# Editing a minibinder against a BON domain-containing protein

The target is a BON domain-containing protein from Betaproteobacteria.

Target sequence: MKMQLHALPFDSQIRVLKAVDDQIITAKIQTALVQHESMQHAFIHVQTFAGGVELTGWVSKAAQKQLAVALAADIQGVSYVVNNLSVRG

Starting binder sequence: PSAEERLARAEEIFLDIVEREMRSGPRFNALMAAYERTGSKDVLIDIIEYLSDLLEEEGISNANRQILLNHFFDNIDAYVAAWKEVQQ

All structures and binding outcomes here are computed predictions, not measurements.

## 1. Position 19

In the starting binder, our first template, Glu19 of helix 1 rests against target Leu5. What does phenylalanine in place of Glu19 do?

Predicted affinity is lower, so the template stays. The ring finds no lasting contact and may be too rigid to lie along Leu5 as glutamate does.

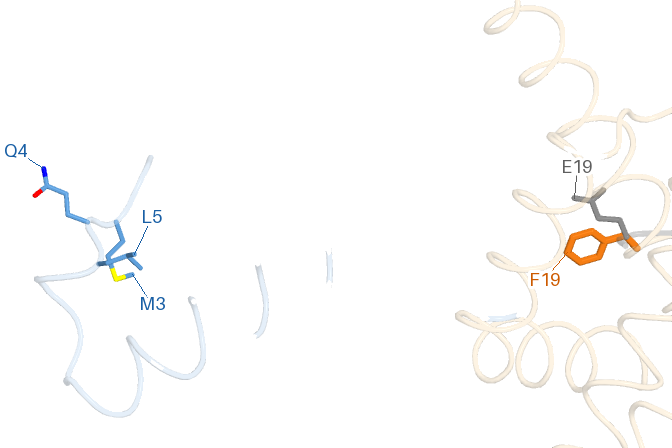
Phenylalanine in place of Glu19 near target Leu5, with the old side chain gray, the new one orange and target residues blue. These views use one predicted model apiece and draw its polar contacts as dashes; a bond that most other predictions lack is treated as absent in the text.

## 2. Positions 63 and 71

On binder helix 4, Ala63 grazes target Val34 and His71 lies against target Phe10. How does a mutant fare with glutamate in place of Ala63 and asparagine in place of His71?

Predicted affinity is about the same, and neither edit is kept. Glu63 reaches Val34 while Asn71 loses touch with the target. Either the effects offset each other or both are small.

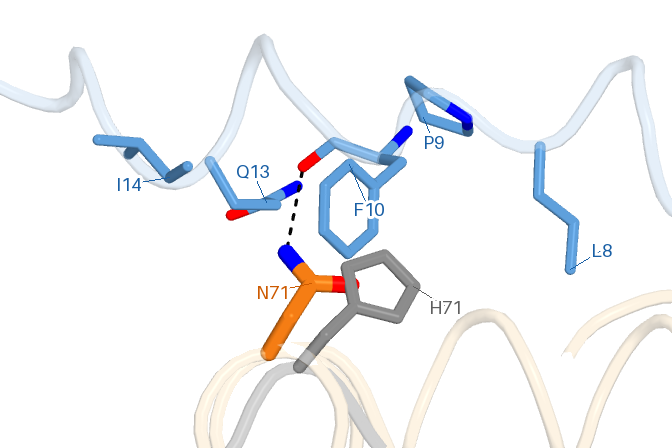
Asparagine in place of His71 near target Pro9 and Phe10.

## 3. Position 49

Glu49, on binder helix 3, touches target Trp58 and forms a salt bridge with target Arg88. What follows from alanine in place of Glu49?

Predicted affinity hardly moves, and the template is unchanged. Alanine still touches both residues, suggesting that this salt bridge is dispensable.

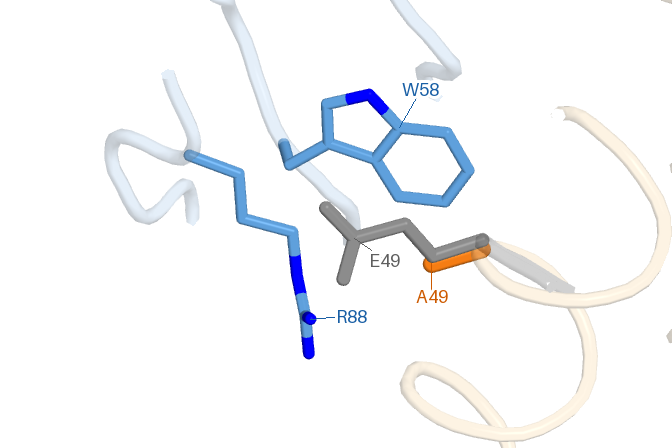
Alanine in place of Glu49 beside target Trp58 and Arg88.

## 4. Positions 66 and 78

On binder helix 4, Gln66 contacts target Val34 and hydrogen-bonds to the backbone of target Ala42, while Ala78 brushes target Leu8. What about phenylalanine in place of Gln66 and tyrosine in place of Ala78?

Predicted affinity is far lower, and both edits are dropped. The mutant has no reliable modelled placement, so its contacts cannot be read. Phenylalanine cannot make glutamine's hydrogen bond, and either ring might crowd the interface, but the two effects cannot be separated.

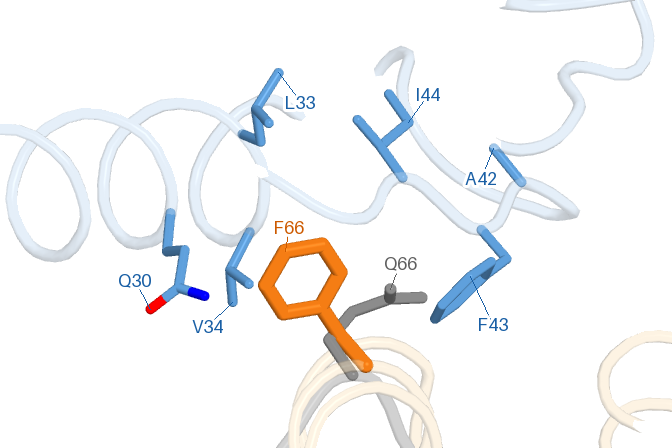
Phenylalanine in place of Gln66 near target Val34 and Ala42.

## 5. Position 74

Asp74, on binder helix 4, hydrogen-bonds to target His45. What happens with serine in place of Asp74?

The mutant's predicted affinity is lower, so aspartate stays. Serine only skims His45, probably because it is too short to keep the bond.

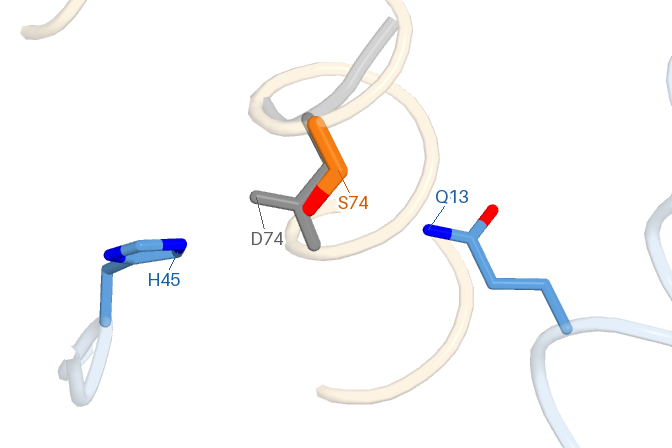
Serine in place of Asp74 near target His45.

## 6. Position 45

Ile45, on binder helix 3, sits against the target's strands at Phe43, Thr56, Gly57 and Trp58. What does leucine in place of Ile45 change?

Predicted affinity is higher, and this mutant becomes the template. Leucine keeps the Phe43 and Gly57 contacts, and its backbone hydrogen-bonds to target Arg88. Since it touches fewer residues, any advantage may lie in how the helix seats.

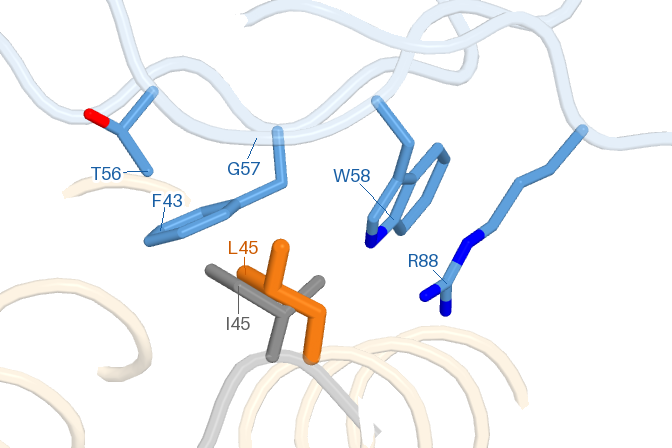
Leucine in place of Ile45 among target Phe43, Gly57 and Arg88.

## 7. Position 45

Binder Leu45 now meets target Phe43, Gly57 and Arg88. How does phenylalanine in place of Leu45 compare?

It gives lower predicted affinity, so leucine remains. The ring touches Phe43, Thr56 and Gly57, but the backbone bond to Arg88 disappears, as does binder Glu49's contact with that arginine. The extra bulk may shift the helix.

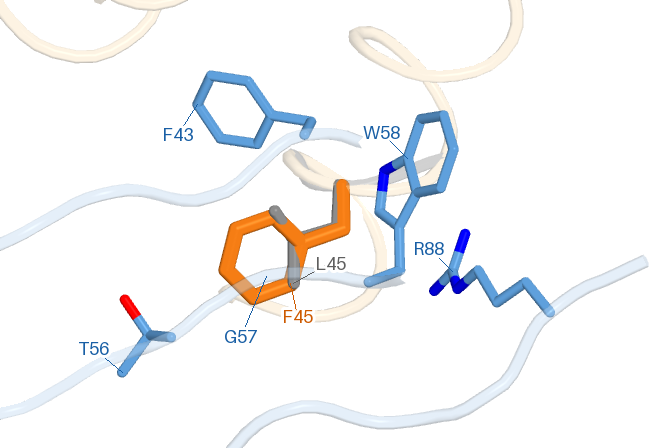
Phenylalanine in place of Leu45 near target Phe43, Thr56 and Gly57, with the old binder overlaid on the new pose.

## 8. Position 62

In the template, Asn62 of binder helix 4 makes only glancing contact with target Val34. What comes of tyrosine in place of Asn62?

Predicted affinity is higher, and the edit joins the template. Tyrosine lies against Met39, Gln40 and Ala42 in a target loop, its broad ring apparently covering surface that asparagine leaves open.

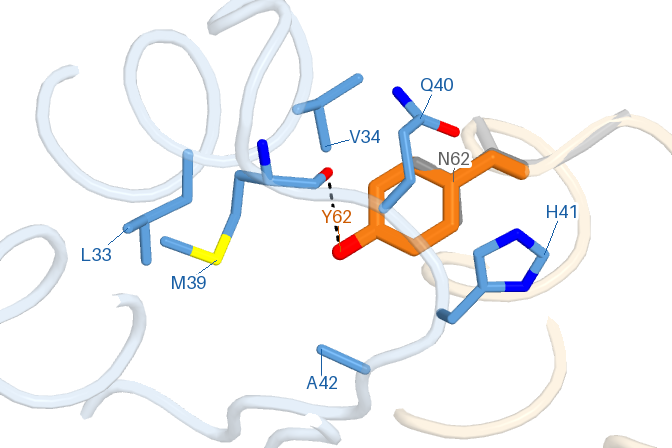
Tyrosine in place of Asn62 near target Met39, Gln40 and Ala42, with the old binder overlaid on the new pose.

## 9. Position 63

Next door, binder Ala63 still just grazes target Val34. What does glutamate in place of Ala63 do alone?

Predicted affinity is essentially level, and alanine stays. Glutamate makes fuller contact with Val34, but valine offers its charge no partner, which may limit the benefit.

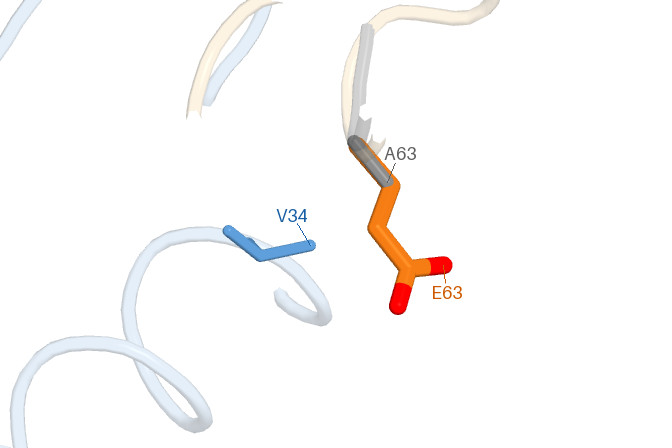
Glutamate in place of Ala63 beside target Val34.

## 10. Position 45

With Tyr62 present, binder Leu45 contacts target Phe43 and Gly57. What is the effect of isoleucine in place of Leu45?

There is little change in predicted affinity, and the template keeps leucine. Isoleucine retains only the Phe43 contact. Leucine's earlier advantage thus seems to depend on context; here either side chain serves.

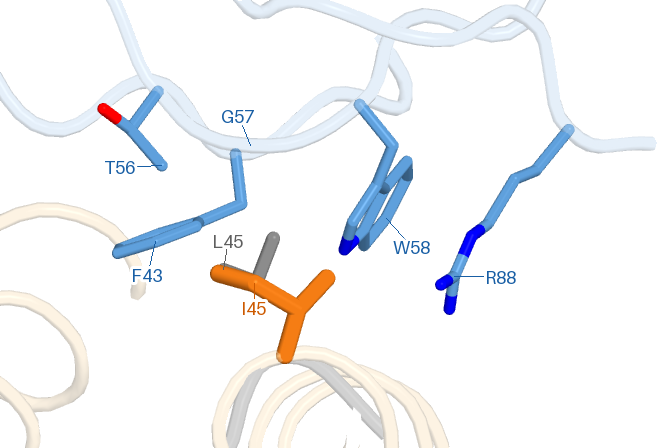
Isoleucine in place of Leu45 near target Phe43 and Gly57.

## 11. Position 70

Asn70, on binder helix 4, leans on target Phe43. How does the design respond to aspartate in place of Asn70?

Predicted affinity holds steady, and the edit is not adopted. Aspartate only brushes target Gln30, Phe43 and His45. Meanwhile, binder Gln66 gains contact with Phe43 and a hydrogen bond to the backbone of target Ile44, perhaps compensating.

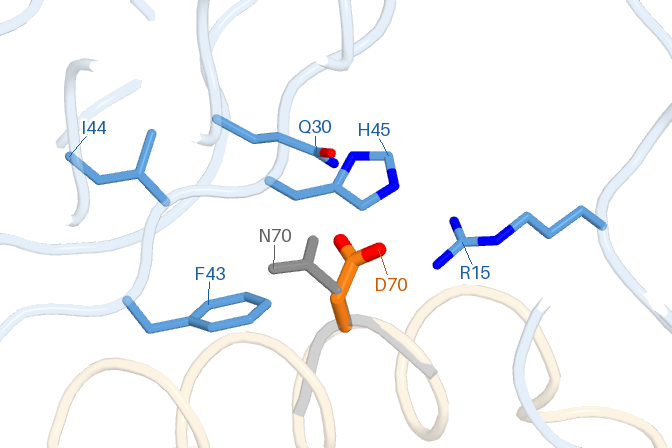
Aspartate in place of Asn70 near target Gln30, Phe43 and His45.

## 12. Positions 41 and 52

On binder helix 3, Lys41 scarcely reaches target Thr56, and Ser52 touches target Trp58. What results from glutamine in place of Lys41 and methionine in place of Ser52?

The pair gives higher predicted affinity, and both enter the template. Gln41 settles against Thr56, while Met52 spans target Phe43 and Trp58, aromatic surfaces that suit a flexible, nonpolar chain. Elsewhere, binder Asn70 bonds to the target's Ile44 backbone and binder Val86 meets target Met1, though Tyr62 leaves Ala42. Neither edit can be credited alone.

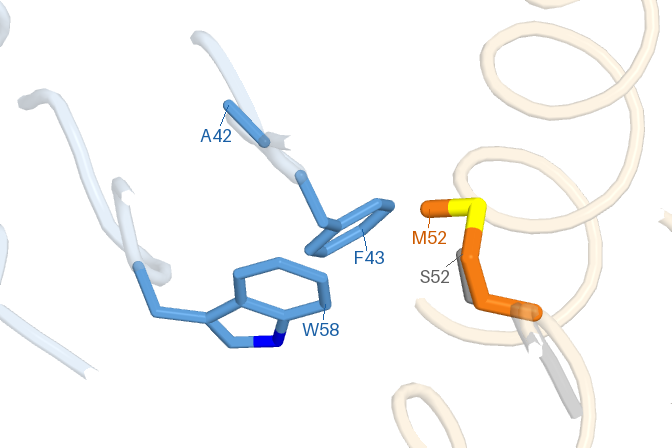
Methionine in place of Ser52 beside target Phe43 and Trp58.

## 13. Position 17

Ile17, on binder helix 1, has no persistent target contact. What happens with leucine in place of Ile17?

Predicted affinity stays much the same, as might be expected away from the interface, and isoleucine is retained. Leucine also misses the target. Binder Phe14 and Leu15 lose target Phe10, and Asn70 loses its bond to target Ile44, without evident cost.

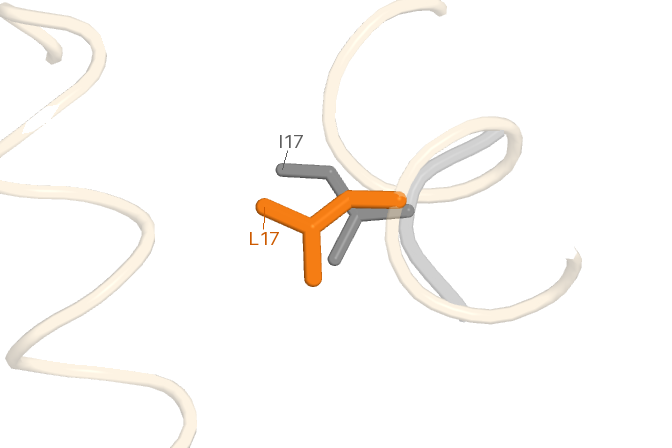
Leucine in place of Ile17, with no target residue near enough to draw.

## 14. Positions 46 and 73

Binder Asp46, on helix 3, forms a salt bridge with target Arg88, and binder Phe73, on helix 4, covers target Phe43, His45 and Thr56. What about glutamine in place of Asp46 and leucine in place of Phe73?

Predicted affinity is much lower, and the template stands. Gln46 has no stable target contact, and Leu73 keeps Phe43 and His45 but misses Thr56. Binder Ile48 gains target Trp58, while Val86 loses target Met1. The lost charge pair, the smaller side chain at 73, or both could be responsible.

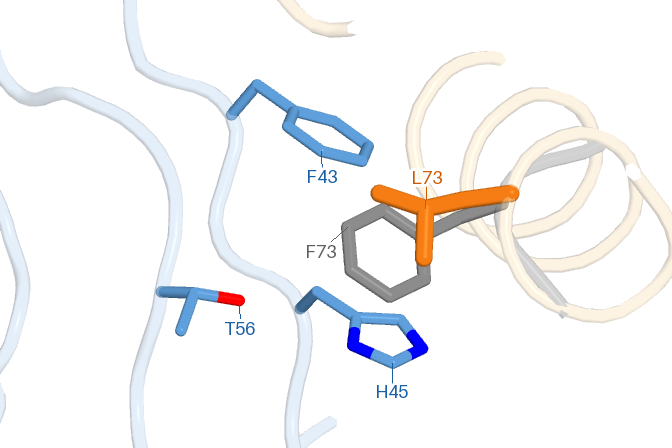
Leucine in place of Phe73 near target Phe43, His45 and Thr56.

## 15. Position 66

Binder Gln66 still touches target Val34 and bonds to the backbone of target Ala42. How does leucine in place of Gln66 fare?

Lower predicted affinity leaves glutamine in the template. Leucine contacts target Phe43 instead, and binder Asn70 and His71 lose contacts, although helix 3 gains some. As with phenylalanine here, the side chain cannot hydrogen-bond, suggesting that glutamine's amide helps anchor helix 4.

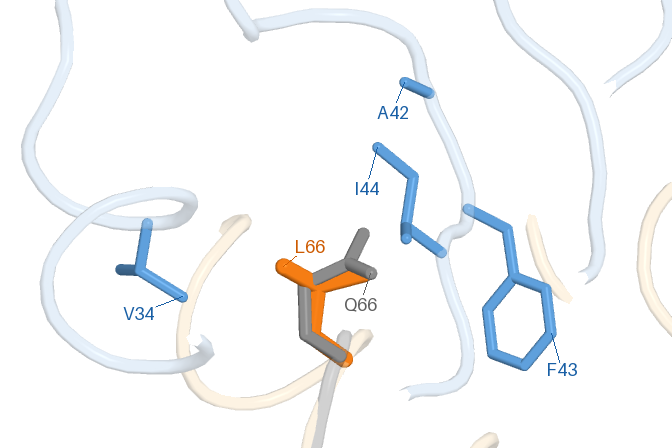
Leucine in place of Gln66 near target Val34, Ala42 and Phe43.

## 16. Position 18

Val18, on binder helix 1, rests on target Leu5. What does methionine in place of Val18 do?

Predicted affinity is about unchanged, so valine stays. Methionine makes no lasting contact, and binder Phe14 and Leu15 lose contacts with the target's N-terminal segment. These particular contacts appear to contribute little.

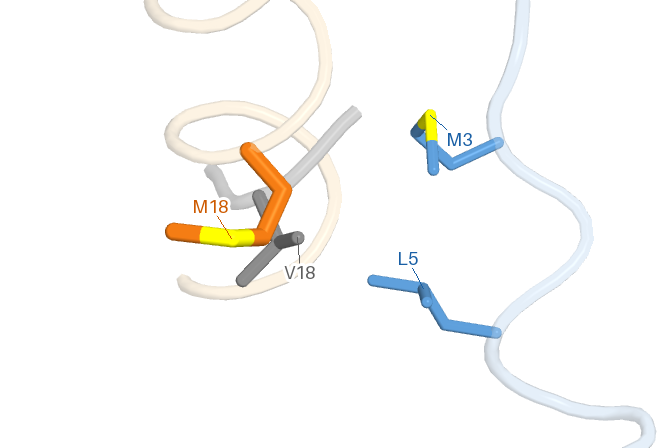
Methionine in place of Val18 near target Met3 and Leu5.

## What the predictions favor

The best design carries Gln41, Leu45, Met52 and Tyr62. Its predicted affinity is far higher than the starting binder's, and its interface is modelled with confidence.

Final binder sequence: PSAEERLARAEEIFLDIVEREMRSGPRFNALMAAYERTGSQDVLLDIIEYLMDLLEEEGISYANRQILLNHFFDNIDAYVAAWKEVQQ

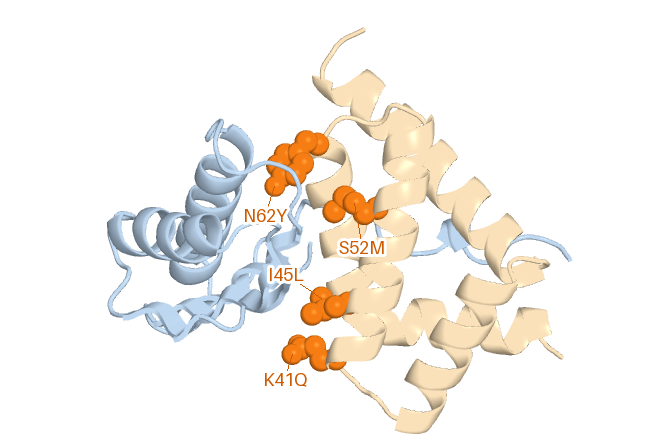
The final complex, with the target pale blue, the binder pale orange and side chains that differ from the start as orange spheres.

The predictions favor nonpolar cover for the target's strands around Phe43 and Trp58, supplied by binder positions 45, 48, 52, 69 and 73. Position 45 suits a branched aliphatic side chain, and methionine at 52 is favored together with glutamine at 41. Tyrosine at 62 suits the target's Met39 and Gln40 loop.

Around that patch, they favor hydrogen-bonding side chains: binder Gln66 for the target's Ala42 backbone and binder Asp74 for target His45. Binder Asp46 and Phe73 are worth keeping, although they were only changed together. The tested edits at binder positions 17, 18, 49, 63, 70 and 71 make little predicted difference.

The edits to avoid are phenylalanine at binder position 19 or 45, serine at 74, and nonpolar replacements for Gln66.